Q: A histidine on a helix of the target, a VRR-NUC domain-containing protein from Amycolatopsis alkalitolerans, meets both CDR1 and CDR3 of this nanobody.

The target is: MQVEVRTAAAELGIRCFHPHESRRDMPGWPDLVLFGRGGLIFRELKSTAGRVSRDQQLVGAELARAGADWAVWRPKDWLDGRIHRELNQLARVNKITH

The starting nanobody is: QVQLVETGGGLVQPGGSLKLSCAASGSTSSIYVIGWYRQAPGKQRELVATMSKSGMTYSEDSVKGRFTISRDNAKNTVYLQMNSLKPEDTAVYYCNALTIRGGGGDYWGQGTQVTVSS

Modelled complex:
Amino acid sequence: MQVEVRTAAAELGIRCFHPHESRRDMPGWPDLVLFGRGGLIFRELKSTAGRVSRDQQLVGAELARAGADWAVWRPKDWLDGRIHRELNQLARVNKITH
Amino acid sequence: QVQLVETGGGLVQPGGSLKLSCAASGSTSSIYVIGWYRQAPGKQRELVATMSKSGMTYSEDSVKGRFTISRDNAKNTVYLQMNSLKPEDTAVYYCNALTIRGGGGDYWGQGTQVTVSS
Repeated sequence: MQVEVRTAAAELGIRCFHPHESRRDMPGWPDLVLFGRGGLIFRELKSTAGRVSRDQQLVGAELARAGADWAVWRPKDWLDGRIHRELNQLARVNKITH
Repeated sequence: QVQLVETGGGLVQPGGSLKLSCAASGSTSSIYVIGWYRQAPGKQRELVATMSKSGMTYSEDSVKGRFTISRDNAKNTVYLQMNSLKPEDTAVYYCNALTIRGGGGDYWGQGTQVTVSS
């Protein structure tokens, strides 16, 4: 899933940052930071049964409080078109209306 | 541009089987998710089963164990094998393909009617 998502983002002109995991990176930082003309999002990638850790929940809540769009993507979200719709939104300049 | 043509719908008795086909043409190499939705009269269209380019599959709980999605890449065709059909499976079945690029890369076939009735 991660490879497919990053490939799709690149083909849509969306910048996709996957922080290189190190032993001392910020615990709970999201797997992906994606941005384009339509905005900036933070996404945690989980398997179907994978648990969101407490650190991930806390960082996600802090990002949300700061006005960031944080959420979880699972394989179902790739297969039902949710990720496709969110990436298309990032690729569009005029979809952001106030 | 992607064109999708469904075949294989029909009338079948409860407990019966059908196999739907979706033939894709045009820019088919850009398809990254393809599959099946259905719409019963007066209902919203709902996802049935989909398959990614890498072969990951998803199906709704109501059809798990009864419906199987498969493909033949040489023919650019996706199949839905429907077994143990029930009256509540009666709907128009649509093929759907999602593509990279083009912003609205969301393509639909014309639909094929499946009717499960005694």

How do they fit together?

A: Numbering sequentially along each chain, binder Tyr32, Leu98 and Thr99 surround target His84. Binder Val33 and CDR2 meet target Leu79, while binder Ile100 reaches another helix. Every structure and binding verdict here comes from computation rather than experiment.

Q: Binder Leu98, in CDR3, rests against target His84. Would arginine in its place make a stronger or weaker candidate?

A: Much weaker, the prediction suggests. No reliable pose emerges, so contacts cannot explain it. Leucine stays.

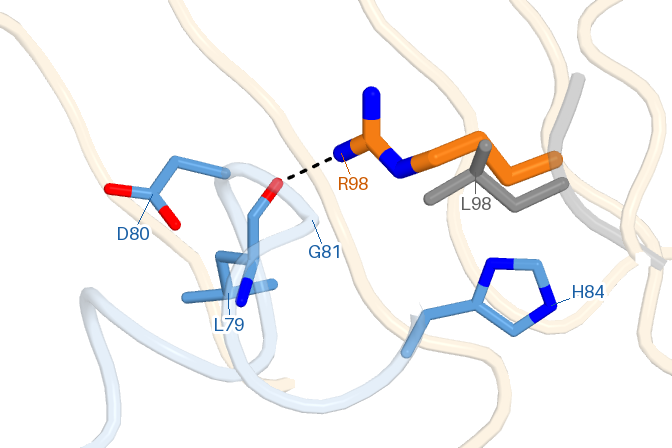
Arginine (orange) in place of Leu98 (gray), with target Leu79, Asp80, Gly81 and His84 (blue). Here and below, any dashes link polar atoms that lie close in one sampled model; the discussion ignores those that don't recur across predictions.

Q: Binder Tyr32, in CDR1, touches target Trp78 and hydrogen-bonds to His84. With asparagine there, plus arginine in place of Leu98, which way does binding move?

A: Upward: predicted binding improves, and this becomes the running best. Asn32 keeps target Trp78 but releases His84, while Arg98 lies against target Gly81 and His84. Since arginine alone fails, the smaller residue at 32 may make room for it.

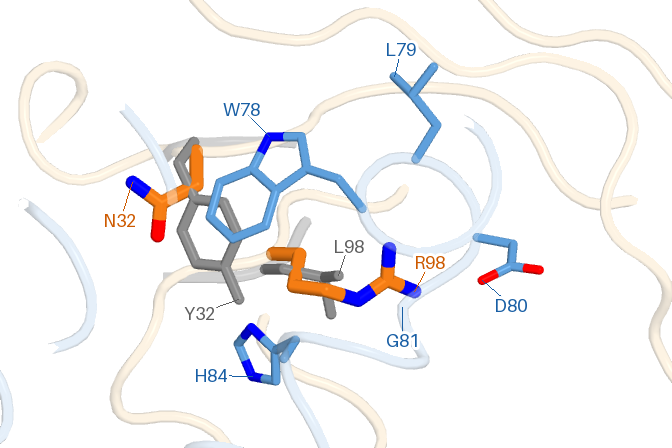
Asparagine and arginine in place of Tyr32 and Leu98, with target Trp78, Gly81 and His84.

Q: Binder Met51, in CDR2, grazes target Leu79. What is the impact of tyrosine there?

A: Strongly negative, by prediction. No dependable pose forms; perhaps the rigid ring distorts CDR2.

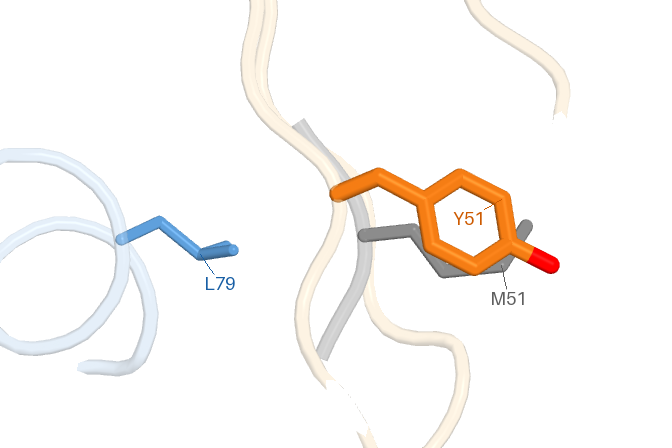
Tyrosine in place of Met51, with target Leu79.

Q: Binder Ser52 sits lightly against target Glu4, Trp78 and Leu79. Does glycine there enhance affinity over the running best?

A: No, predicted affinity is diminished. Gly52 loses target Trp78, and binder Ile100 leaves target Glu11. Glycine may loosen CDR2.

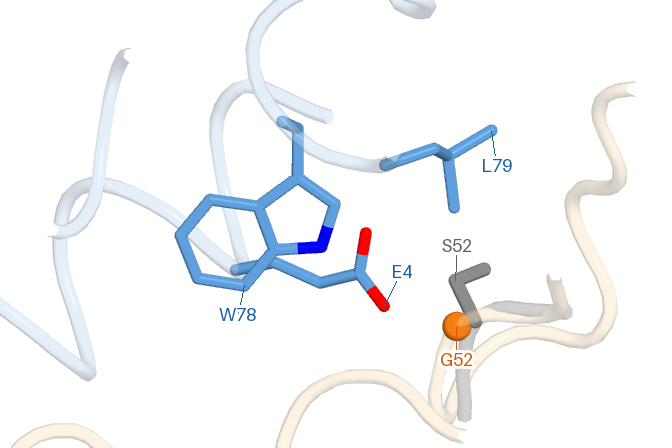
Glycine in place of Ser52, with target Glu4, Trp78 and Leu79.

Q: Binder Ile100, in CDR3, contacts target Ala8, Glu11, Leu12 and His84, and its backbone bonds to Asn88. Is a phenylalanine candidate stronger or weaker?

A: Stronger, as modelled, and it is carried forward. The ring spans target Ala8, Leu12, Trp78, His84 and Leu87, probably filling a largely hydrophobic pocket between helices. Binder Gly105 gains a backbone hydrogen bond to target His84, though binder Ser54 and Met56 lose their respective holds on target Glu4 and Met1.

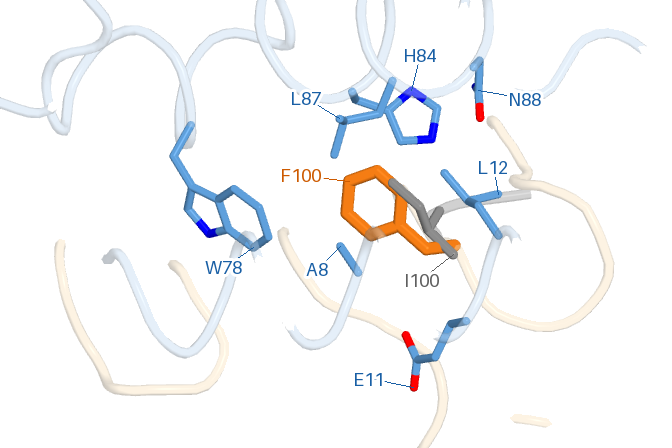
Phenylalanine in place of Ile100, with target Ala8, Leu12, Trp78, His84 and Leu87.

Q: Binder Arg98 now hydrogen-bonds to the backbone of target Leu79 and touches Gly81 and His84. Where does glutamate there send binding?

A: Sharply downward in the prediction, with no trustworthy pose. Glutamate cannot donate that hydrogen bond, and nearby target Asp80 may repel it.

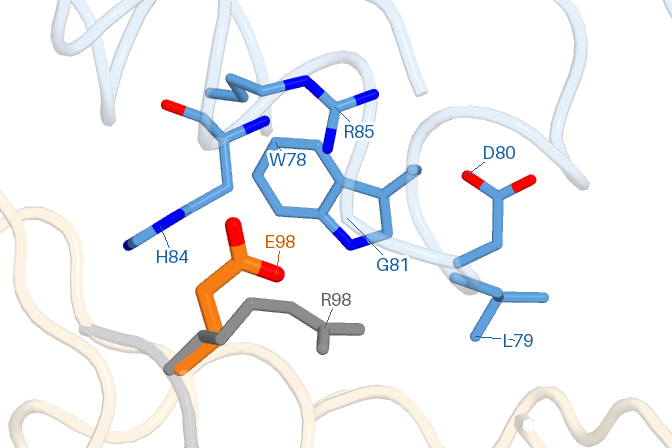
Glutamate in place of Arg98, overlaid on the earlier pose, with target Leu79, Asp80 and His84.

Q: What is the impact of leucine in place of binder Phe100, the ring between the target's helices?

A: Very negative, by prediction. Leu100 keeps only target Ala8, and binder Gly105 loses its bond. Hydrophobicity alone seems insufficient without the right shape.

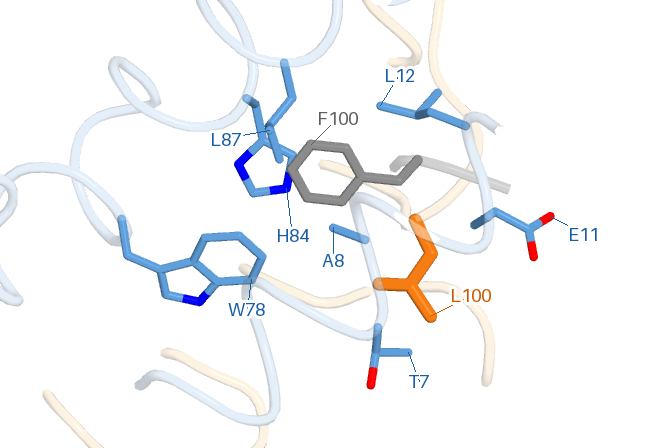
Leucine in place of Phe100, with target Ala8, Leu12, Trp78 and His84.

Q: Binder Val33, in CDR1, nestles against target Trp78 and Leu79. Does isoleucine there enhance affinity?

A: No, computed affinity falls. Ile33 keeps only target Trp78, and binder Arg98 loses its bond to target Leu79. The extra carbon may crowd a snug fit.

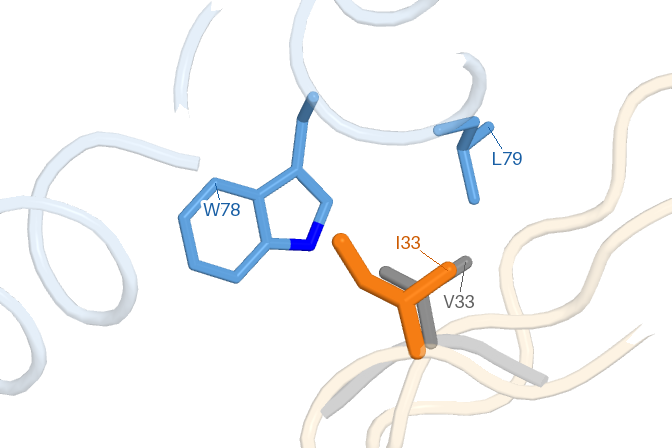
Isoleucine in place of Val33, with target Trp78 and Leu79.

Q: Would glutamine in place of binder Arg98, which meets target Leu79, Gly81 and His84, be stronger or weaker?

A: Far weaker, as modelled. Only the contact with target His84 survives. Glutamine can donate hydrogen bonds but is probably too short to reach the target's Leu79 backbone.

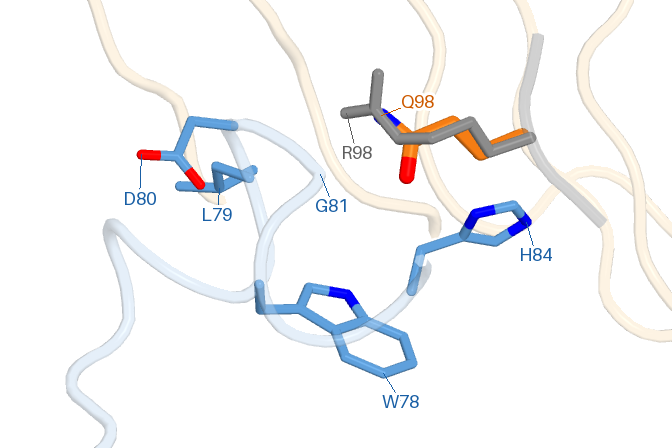
Glutamine in place of Arg98, with target Leu79, Gly81 and His84.

Q: Which way does binding go with leucine in place of binder Val33, against target Trp78 and Leu79?

A: Steeply downward, by prediction, and no pose is convincing. As with isoleucine, the space seems too small.

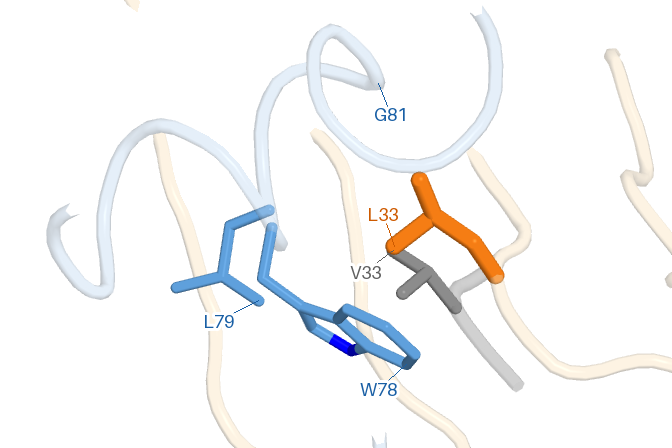
Leucine in place of Val33, with target Trp78, Leu79 and Gly81.

Q: Binder Asn32 now only brushes target Trp78. What impact does aspartate have?

A: A heavily negative one is predicted, without a settled pose. The shapes are similar, so the added charge or lost hydrogen-bond donor may be responsible.

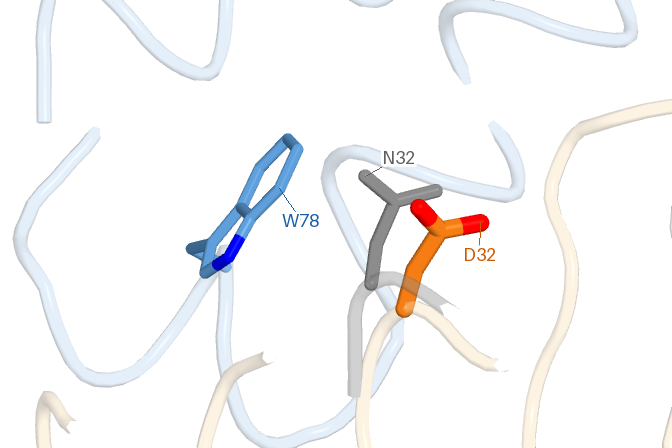
Aspartate in place of Asn32, with target Trp78.

Q: Binder Gly103, in CDR3, skims target Leu12 and Asn88. Does arginine there enhance affinity?

A: No, expected affinity is greatly diminished. Arg103 finds no lasting partner, and binder Gly105 loses its bond. The loop may need glycine's flexibility.

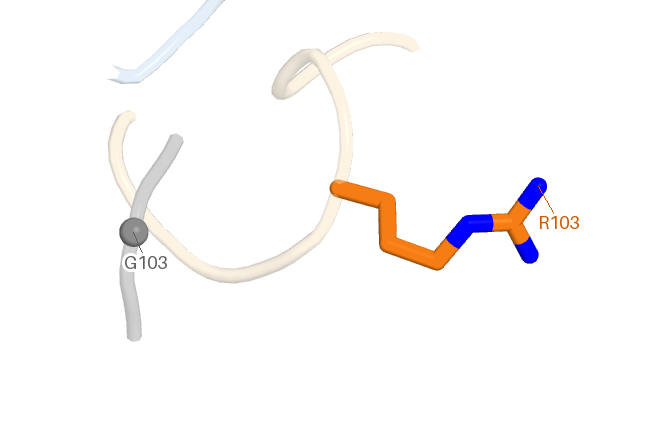
Arginine in place of Gly103, with the old binder overlaid on the new pose and no target residue close enough to draw.

Q: Binder Thr50, in CDR2, hydrogen-bonds to the target's Leu79 backbone. With tyrosine there, and glutamine in place of pocket-filling Phe100, is the candidate stronger or weaker?

A: Much weaker, the prediction says, with no reliable pose. Bulk at 50 or polarity at 100 could each be to blame.

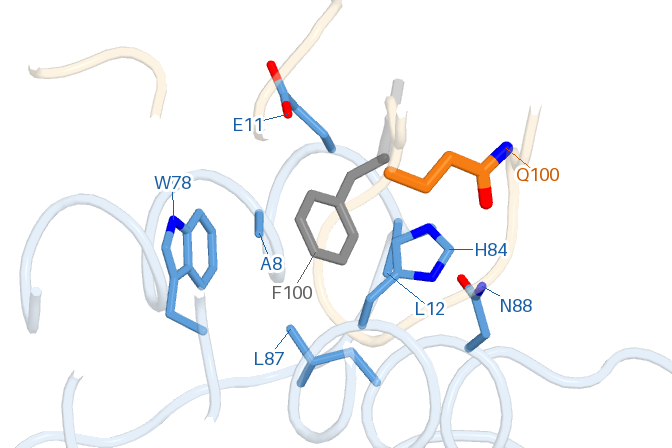
Glutamine in place of Phe100, overlaid on the earlier pose, with target Ala8, Leu12, Trp78 and His84.

Q: Binder Gly102 has no stable target contact. With serine there, and leucine in place of Phe100 in the pocket, where does binding go?

A: Far downward, as computed. Leu100 reaches just target Ala8 and His84, and binder Thr99 and Gly105 lose their backbone bonds to that histidine. Leucine alone already fares badly, so serine's share is unclear.

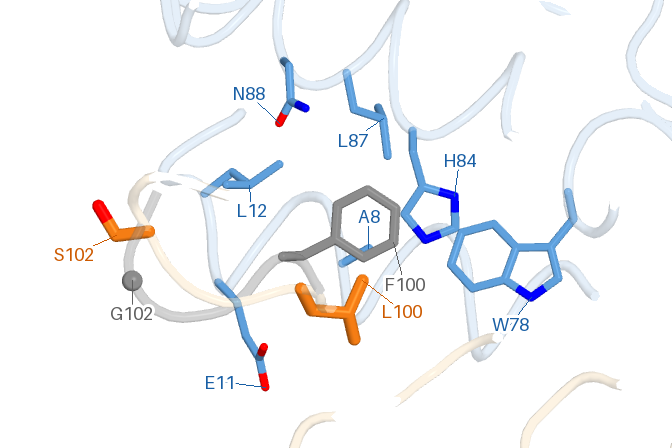
Leucine and serine in place of Phe100 and Gly102, with target Ala8, Leu12 and His84.

Q: Binder Ser54, in CDR2, hardly reaches target Glu4. What is the impact of arginine there, with threonine in place of Phe100 in the pocket?

A: Negligible, by prediction, so the running best stands. Arg54 leans on target Glu4, while Thr100 touches target Ala8 and Leu12 and hydrogen-bonds to Glu11. Binder Asn32 and the Arg101 backbone bond to target His84 and Glu11, respectively. These gains may offset losing the ring and the bonds from binder Thr99 and Gly105.

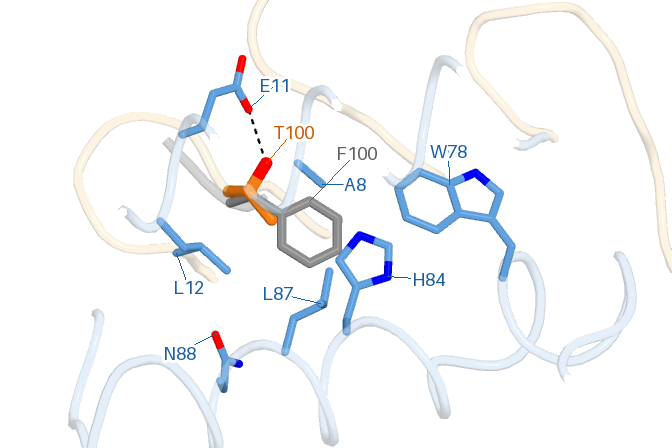
Threonine in place of Phe100, with target Ala8, Glu11 and Leu12.

Q: Binder Asp106, in CDR3, only grazes target His84. Does glycine there enhance affinity?

A: No, modelled affinity drops sharply. Gly106 makes no steady contact, and neighbouring Gly105 loses its bond. Another glycine may leave the loop too floppy.

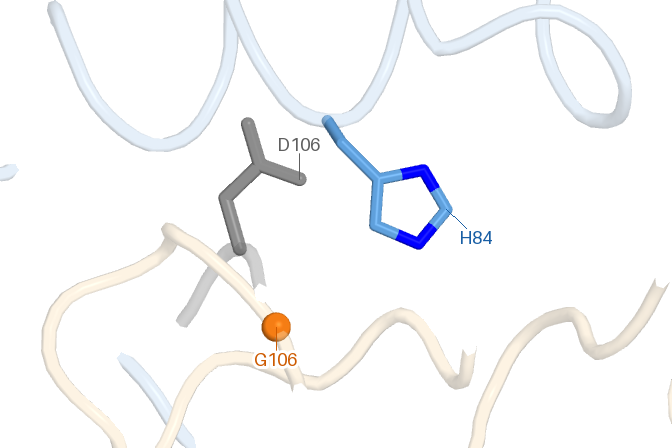
Glycine in place of Asp106, with target His84.

Q: Binder Gly104 lightly touches target Leu12, His84 and Asn88. Is alanine there stronger or weaker?

A: Weaker, the prediction suggests. Ala104 leaves target Leu12 and adds faint contacts with Val93, Asn94 and Lys95, perhaps because the loop shifts.

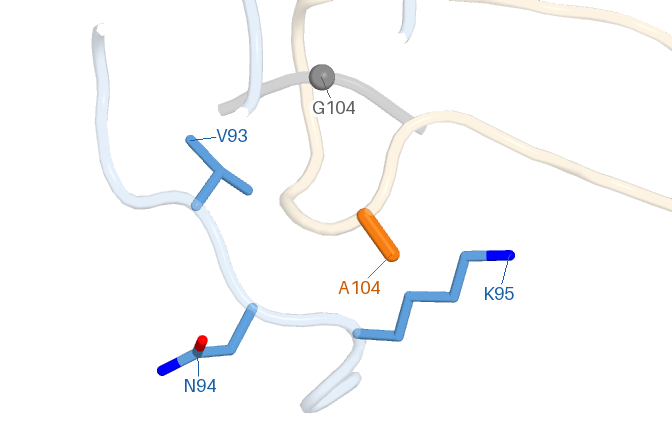
Alanine in place of Gly104, with the old binder overlaid on the new pose beside target Val93, Asn94 and Lys95.

Q: Binder Thr28, in CDR1, has no consistent target contact. Which way does valine move binding?

A: Upward: predicted binding improves, and the substitution is kept. Val28 has no consistent contact either, so the interface does not explain the gain.

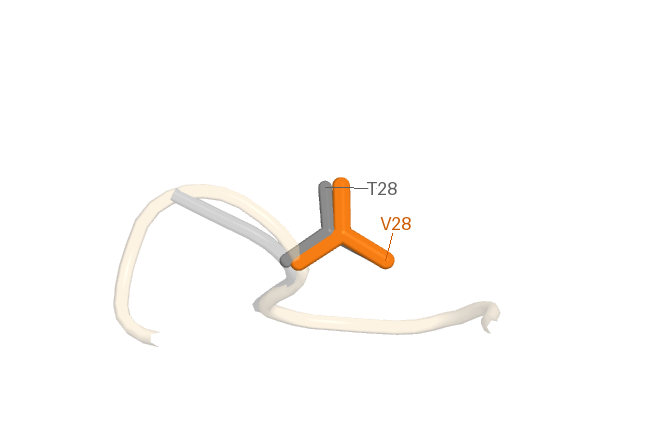
Valine in place of Thr28, with no target residue close enough to draw.

Q: Binder Phe100 occupies the pocket, and Gly105 bonds to target His84. What is the impact of tyrosine at 100 with phenylalanine at 105?

A: Strongly negative, as computed. Tyr100 loses target Leu87. It and binder Asp106 gain hydrogen bonds to target His84, but the backbone bonds from binder positions 99 and 105 vanish. Either the hydroxyl or the bulk at 105 could displace the loop.

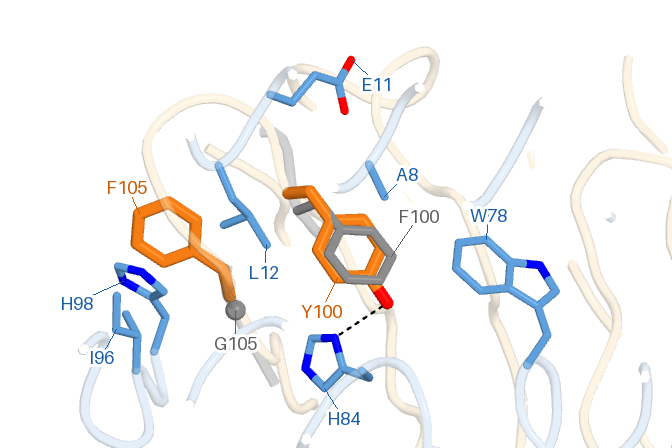
Tyrosine and phenylalanine in place of Phe100 and Gly105, with target Ala8, Leu12, Trp78 and His84.

Q: Which design comes out best overall?

A: The one with valine in place of Thr28, asparagine in place of Tyr32, arginine in place of Leu98 and phenylalanine in place of Ile100. It is predicted to bind far better than the start, with a confidently modelled interface.

Its sequence is: QVQLVETGGGLVQPGGSLKLSCAASGSVSSINVIGWYRQAPGKQRELVATMSKSGMTYSEDSVKGRFTISRDNAKNTVYLQMNSLKPEDTAVYYCNARTFRGGGGDYWGQGTQVTVSS

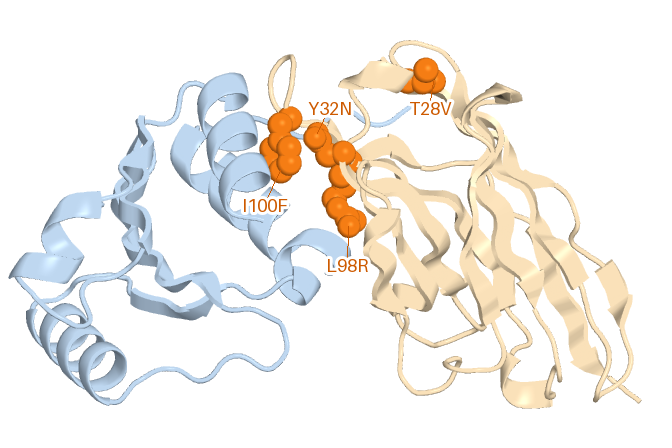
The final complex, with the target pale blue, the binder pale orange and the substituted side chains as orange spheres.

Q: What does this target want from a binder?

A: The predictions favor phenylalanine at binder position 100, between the target's helices, although threonine paired with arginine at 54 does about as well. They favor arginine at 98, reaching the target's Leu79 backbone, when asparagine accompanies it at 32. They also favor a compact valine at 33 against target Trp78 and Leu79 and, for unclear reasons, valine at 28.

Around these, binder Thr50 and Tyr58 hold target Leu79, framework Leu47 meets target Asp80, and binder Arg101 forms a salt bridge with target Glu11. The backbones of binder Thr99 and Gly105 hydrogen-bond to target His84, and keeping the binder's glycines at 103 to 105 and Asp106 appears to suit that loop. The predictions disfavor acidic residues at 32 and 98, glutamine at 98, larger side chains at 33, tyrosine at 51, glycine at 52 and leucine at 100.